A binder at this site has to cover a patch of aliphatic and aromatic side chains while accommodating the acidic and basic residues around it. The target is a Mov34/MPN/PAD-1 family protein from Dysosmobacter welbionis, and the binder is a 79-residue helical minibinder. All structures and binding outcomes here come from computation, and none has been measured.

Target sequence: MNIEKIETFKYYESFNGSYGVKLPDQELEYIHSLCMNSYPYETGGILIGRYSDDLKWAEITTITGAPAESKQTLCSFVRSTRGIITKLKRAWQKQQYYLGEWHYHPNASPKPSALDLKTMVNLSKDEDLGCPEPILLVIGGSSSNWLQYIGVYVKEQEIELYEINNN

Starting binder: EASRLAARRRRPKSREERAEAARRELKQAGSGDQPYSTFLRIVFDFFENNGKDDEAAEEFFEEALEILEEFVEKNLESQ

Co-folded model of the target and the binder:
Amino acid sequence: MNIEKIETFKYYESFNGSYGVKLPDQELEYIHSLCMNSYPYETGGILIGRYSDDLKWAEITTITGAPAESKQTLCSFVRSTRGIITKLKRAWQKQQYYLGEWHYHPNASPKPSALDLKTMVNLSKDEDLGCPEPILLVIGGSSSNWLQYIGVYVKEQEIELYEINNN
Amino acid sequence: EASRLAARRRRPKSREERAEAARRELKQAGSGDQPYSTFLRIVFDFFENNGKDDEAAEEFFEEALEILEEFVEKNLESQ
């Protein structure tokens, strides 16, 4: 039997089960590779996807990164950013939506900073954005030991999510 | 509950009002306190609000790149 192309997912839930995030393992692996390539510098991007039919799950389908070294030259930055925009246009054409953000704290705890919390609360209140429950995913540590935080922000409230076992 | 989808799709501001707000927000992000993801969020949100107006979305993107180029130049000069 050939099973070389099996899509697998991590599932995260709030303690009361009201909020869930579904993250493809391959996208998390991609995030880790972006963090590794950016080390020892911070990096990040946005989370794109859709909601499940029952509206419980924010289903991440695509993530974007940022060019780690592009802050050093304008030409490199512009070229890399144009490539990322093409990816965004493709996601938009597939009717997928902004779900939140991710970033990397090199060699540090993934705990959100006070500024991170303020930013996410402001995003949750932004009626023009139309994402009332934005996700924050923070990666900490390094390739030898990745650390992770994931939360959603609802009506100014931080709600941390925890990985669950789905049989 | 269907309200999550409905809230996600509601846009009270016009296209021009959103473009102006995006310009202001992007300049604030250029202060050096905001991650690159803020730029991407603004651009992607603009795409979503324009429906199928690819030309307007690309015009906004070029403007946002100019603002980011100024931001990067300032940070390089301050080193």
């Amino acid at each position: 039997m050939n099973i070389e192309k099996i899509e697998t997912f991590k599932y995260y839930e709030s303690f009361n089960g009201s909020y869930g995030v579904k993250l493809p393992d391959q996208e998390l692996e991609y995030i880790h590779s972006l963090c590794m390539n950016s080390y020892p510098y911070e990096t990040g991007g946005i989370l794109i996807g859709r909601y499940s039919d029952d509206l419980k799950w924010a289903e991440i389908t695509t993530i974007t990164g940022a060019p780690a070294e592009s802050k050093q030259t304008l030409c490199s930055f512009v070229r890399s950013t144009r490539g990322i925009i093409t990816k965004l246009k493709r996601a938009w054409q597939k009717q997928q939506y902004y779900l939140g953000e991710w970033h990397y704290h090199p060699n540090a705890s993934p705990k959100p900073s006070a500024l991170d919390l303020k930013t996410m609360v402001n995003l949750s209140k932004d009626e023009d954005l139309g994402c009332p429950e934005p996700i924050l995913l923070v990666i900490g540590g390094s390739s030898s030991n990745w650390l992770q935080y994931i939360g959603v922000y609802v009506k100014e409230q931080e709600i941390e999510l925890y990985e669950i076992n789905n049989n | 509950e269907a309200s999550r989808l409905a809230a996600r799709r509601r846009r009270p501001k016009s296209r021009e009002e959103r473009a102006e707000a995006a310009r202001r927000e992007l300049k604030q992000a250029g202060s050096g306190d905001q991650p690159y993801s803020t730029f991407l969020r603004i651009v992607f949100d603009f795409f979503e609000n324009n429906g199928k107006d690819d030309e307007a979305a690309e015009e906004f993107f070029e403007e946002a790149l100019e603002i980011l180029e100024e931001f990067v130049e300032k940070n390089l000069e301050s080193q």

The binder's second and third helices lie against the target, with its arginine-rich N-terminal loop alongside. Each variant is compared with the baseline, the best design up to that point.

L40F is predicted to impair binding. The binder's L40, in helix 2, sits against target I46, I84 and L88. With phenylalanine there is no reliable pose, so crowding by the larger ring is only a guess. Leucine stays.

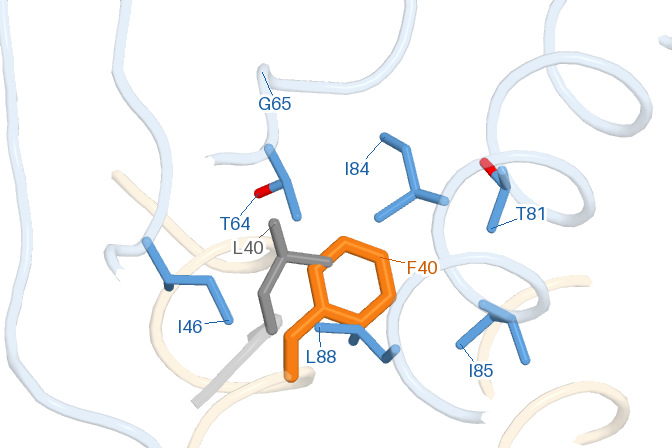
L40F near target I46, I84 and L88, with the old side chain gray, the new one orange and target residues blue. The close-ups each come from a single predicted structure, whose polar contacts are dashed; a bond that most other predictions lack is treated as absent in the text.

With R11M+S37M+E62K, predicted affinity decreases and the placement of the binder becomes uncertain. In the baseline, loop residue R11 hydrogen-bonds to the target's D128 backbone, S37 in helix 2 to target E101, and E62 in helix 3 forms a salt bridge with target R82. Methionine cannot replace those hydrogen bonds and lysine could repel R82, but the effects cannot be separated. All three are dropped.

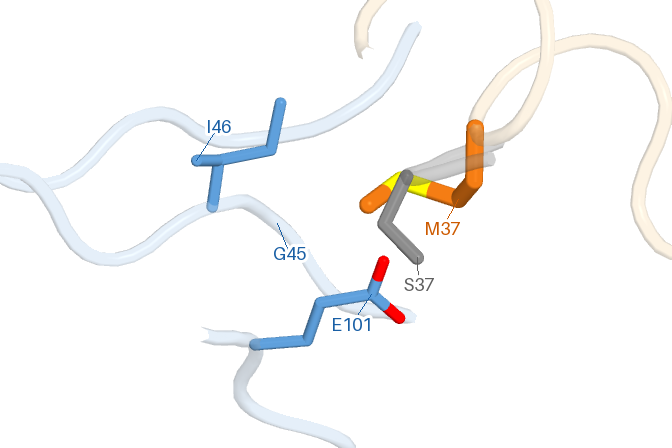
S37M beside target G45, I46 and E101.

F61I makes the modelled interaction stronger and enters the baseline. Both side chains touch target I85 from helix 3, so the smaller, branched one may simply fit better. Elsewhere, binder D33 reaches target L115, but S37 loses its bond to target E101, and binder E25 and D33 approach like charges. The contacts give no clear reason for the gain.

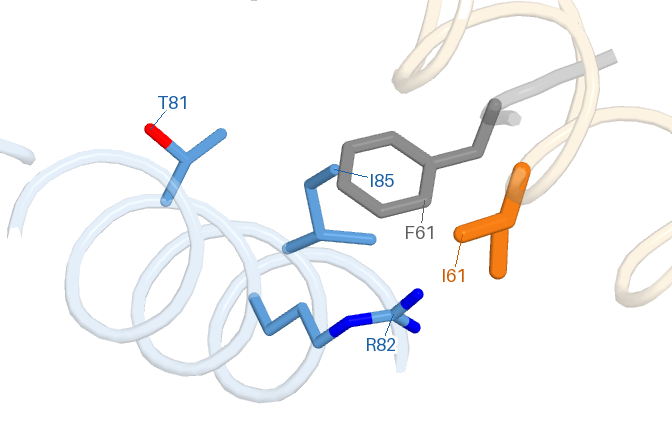
F61I with target T81, R82 and I85.

S3D leaves predicted affinity essentially unchanged and is not kept. The serine, in the N-terminal loop, only grazes target L55, and aspartate finds no lasting partner. Binder R4 loses its packing against target Y51, apparently at little cost.

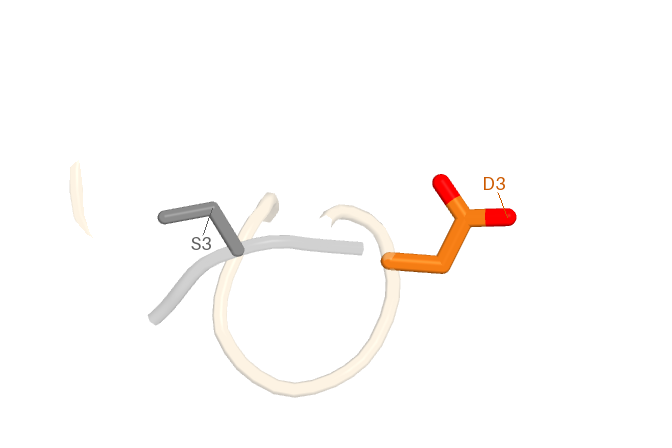
S3D, with the old binder overlaid on the new pose and no target residue near enough to draw.

E48Q is superior by the score and is carried forward. This helix 2 position keeps its contact with target W92, while its hydrogen bond moves from the target's Y98 backbone to that of Q96. Binder R4 also gains a bond to the backbone of target K56. A neutral amide plausibly suits this aromatic edge because it can both donate and accept hydrogen bonds without a charge to desolvate.

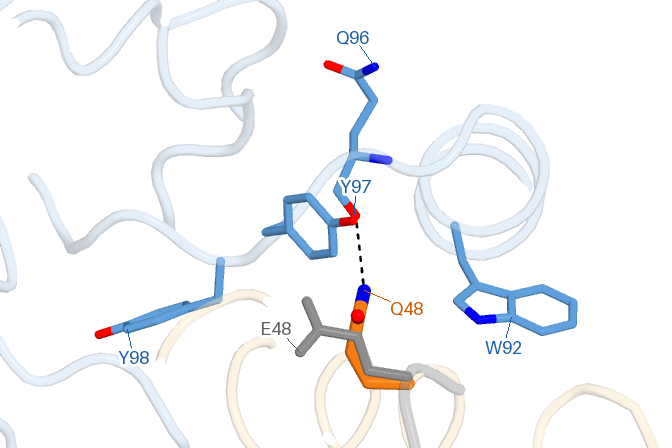
E48Q among target W92, Q96, Y97 and Y98.

When L40F is made on this baseline, the modelled interaction gets weaker. The ring keeps target I84 and L88, gives up I46 and reaches P67 and T81. Meanwhile, binder Y36 loses its packing and hydrogen bond with T81, which suggests that the extra bulk displaces a useful neighbour. Leucine is retained.

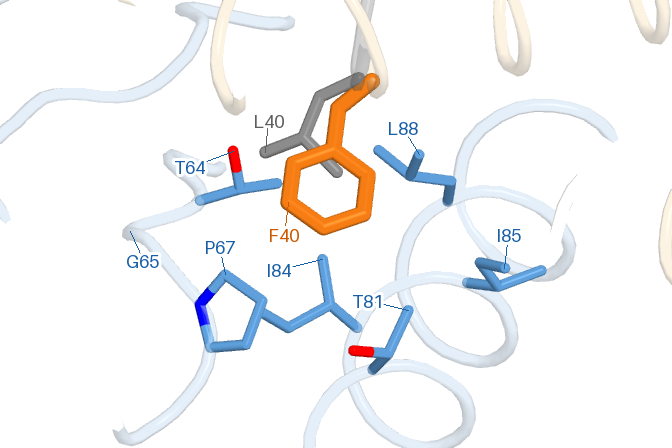
L40F with target P67, T81, I84 and L88.

R41L is predicted to impair binding severely and is discarded. From helix 2, the arginine lies along target Y98, L123 and L129 and forms a salt bridge with E101. Leucine keeps the hydrophobic character but lacks the reach and charge, a likely reason why the variant has no dependable pose.

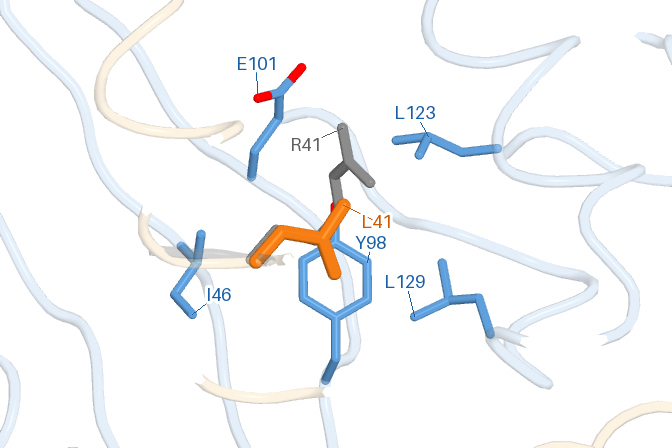
R41L surrounded by target Y98, E101, L123 and L129.

Predicted affinity falls sharply with E69H, so the glutamate stays. The binder's E69, in helix 3, rests against target L74 and V78, whereas histidine touches only V78. Binder Y36 also trades its hydrogen bond to target T81 for one to the target's own E69. The rigid ring may shift this end of the interface, though the size of the loss is hard to explain.

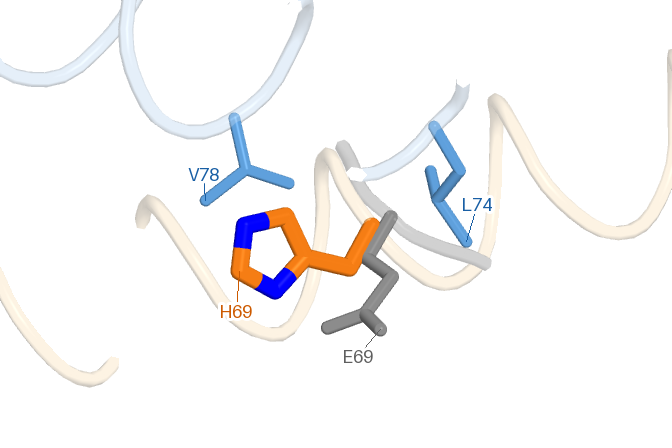
E69H next to target L74 and V78.

L5R+R18D+D45A is predicted to improve binding, and all three mutations join the baseline. Loop position 5 still touches target L55, and position 45 in helix 2 still touches L129, now without a carboxylate beside that leucine. D18 in helix 1 brings a like charge near target D128, but binder R10 gains a salt bridge to that same aspartate. Q48 loses its bond to target Q96. No single mutation can be credited.

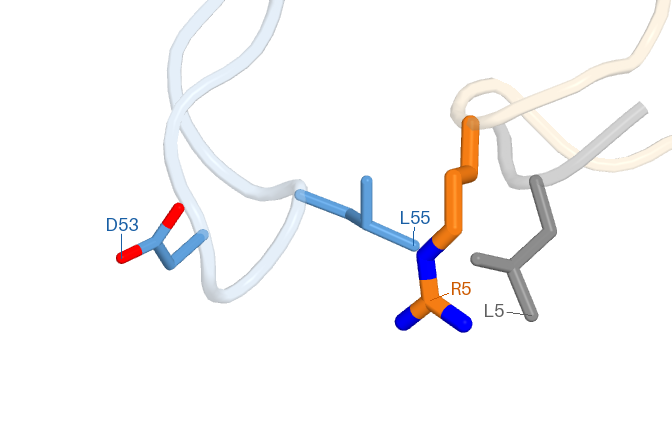
L5R near target D53 and L55.

With F47L, predicted affinity increases, giving a new baseline. The phenylalanine in helix 2 touches target I85, L88, K89 and W92, while leucine keeps only L88 and K89. However, binder Q48 gains a backbone hydrogen bond with W92 and contact with target Y97, and binder D54 pairs with K89. The smaller side chain may let its neighbours settle against the target.

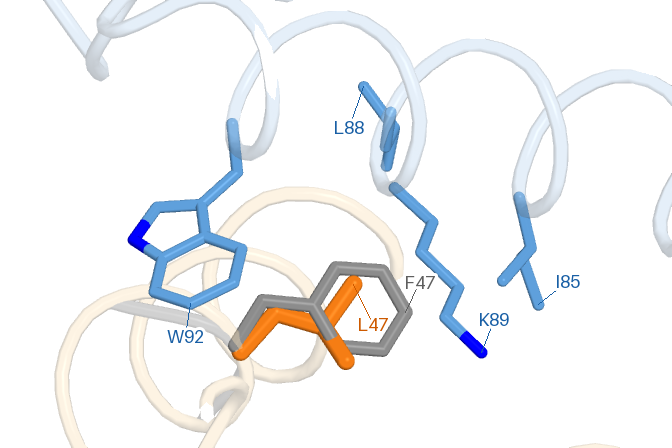
F47L facing target I85, L88, K89 and W92.

G32P+Y36A+L40F is far inferior by the score and is not adopted. Loop position 32 has no stable target contact as either residue. Y36 in helix 2 spans target A66, P67, F77, T81 and I84 and hydrogen-bonds to T81, whereas alanine touches only P67. F40 spreads onto P67, T81 and I85, but the combination still loses, and binder D33 and Q34 give up contacts too.

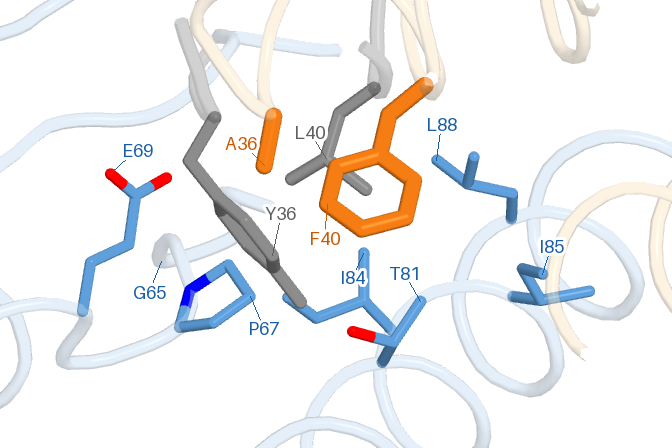
L40F and Y36A with target P67, T81, I84, I85 and L88.

Y36A alone also makes the modelled interaction much weaker. Alanine retains only target A66, leaving the tyrosine's other packing and its bond to T81 unreplaced, and binder V43 loses contact with target I85. Removing this ring is therefore enough for a large predicted loss without the other two mutations. Tyrosine stays.

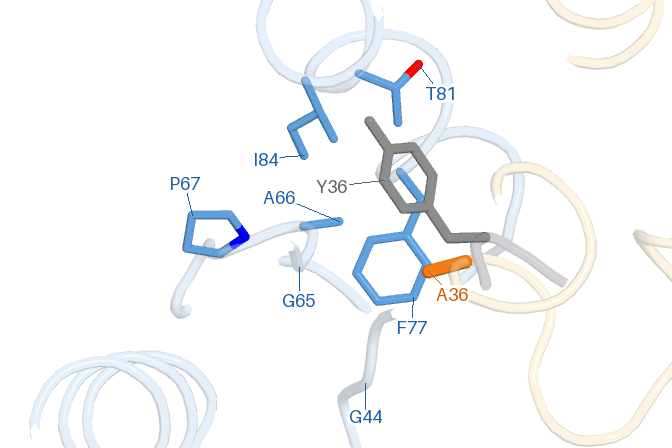
Y36A with target A66, P67, F77, T81 and I84.

N49Y lowers predicted affinity and is set aside. The asparagine in helix 2 hydrogen-bonds to the backbone of target D128, while tyrosine merely leans against that residue, and binder Q48 loses contact with target Y97. A compact polar group seems to suit this acidic loop better than a ring.

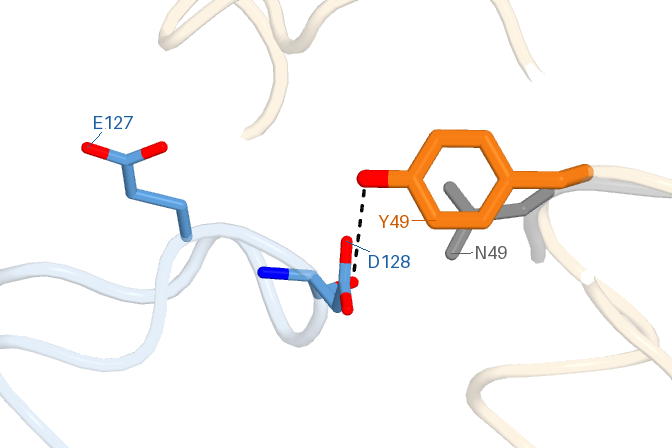
N49Y beside target E127 and D128.

For A7R+F44D+Q48A, predicted affinity decreases steeply and no trustworthy pose emerges, so the baseline stands. Loop residue A7 only brushes target G130 and P132. In helix 2, F44 nestles among target I46, I48, L88, W92, Y97 and Y98, and Q48 bonds to the backbone of target Y98 and L129. A carboxylate in that hydrophobic pocket is the likeliest cause, but it is not tested alone.

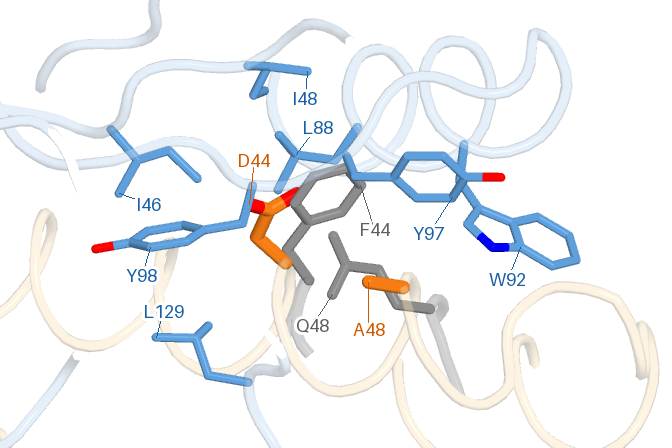
F44D and Q48A, overlaid on the earlier design's pose, with target I46, I48, L88, W92, Y97, Y98 and L129.

F39V is much inferior by the score, and phenylalanine is kept. From helix 2, the ring covers target T81 and I85, while valine makes no consistent target contact. Binder Y36 also loses its hold on T81 and target I84, suggesting that F39 supports the tyrosine as well.

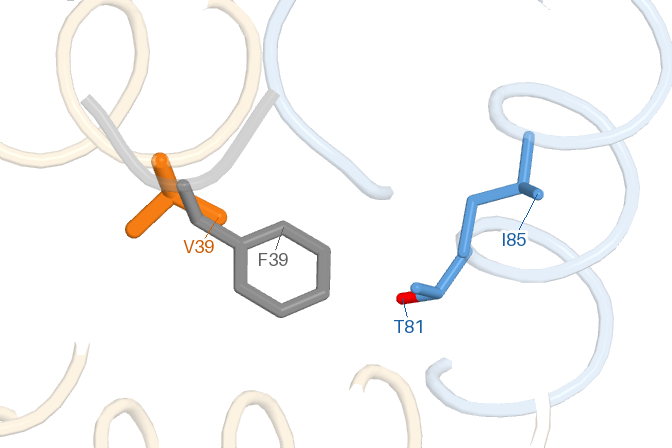
F39V opposite target T81 and I85.

A21I makes no appreciable difference to predicted binding and is not carried forward. Neither side chain at this helix 1 position stays in contact with the target, so the added hydrophobic bulk has nothing there to cover. Binder Q48 loses its backbone bond with target W92 without an evident penalty.

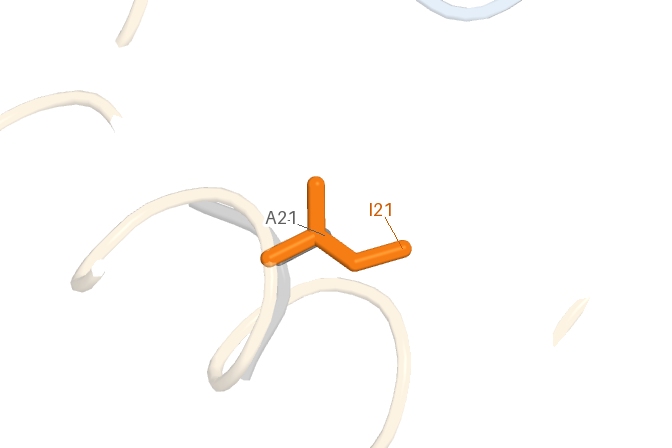
A21I, with no target residue close enough to be drawn.

The best design is the starting binder with L5R+R18D+D45A+F47L+E48Q+F61I. It is far superior to the start by the score, and its interface is predicted with confidence.

Final binder: EASRRAARRRRPKSREEDAEAARRELKQAGSGDQPYSTFLRIVFAFLQNNGKDDEAAEEFIEEALEILEEFVEKNLESQ

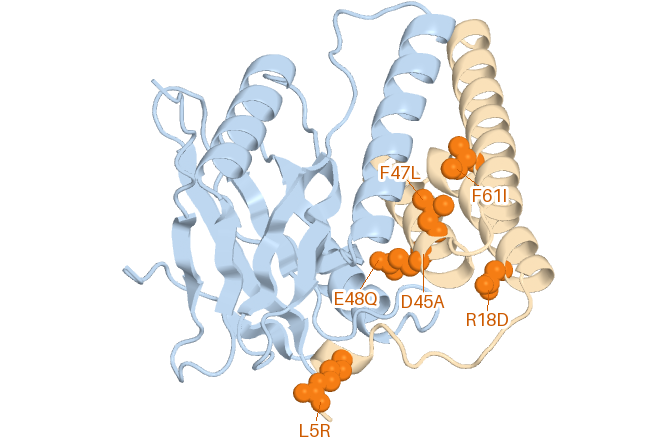
The final complex, with the target pale blue, the binder pale orange and side chains that differ from the start as orange spheres.

The predictions favor an interface carried by binder helix 2. They support tyrosine at 36 to pack and hydrogen-bond at target T81, a large hydrophobic side chain at 39, and arginine at 41 to reach target E101. F44 fills the hydrophobic pocket in the models, although its contribution is not isolated. Leucine at 40 and 47 and isoleucine at 61 are preferred to phenylalanine along the target helix bearing I85 and L88. At the edges, the predictions favor amides at 48 and 49 that can bond to target backbone, glutamate over histidine at 69, and retention of the acidic residues facing target R82 and K89. They argue against shrinking 36 or 39, removing the charge at 41, adding a ring at 40 or 49 and, less certainly, burying a charge at 44.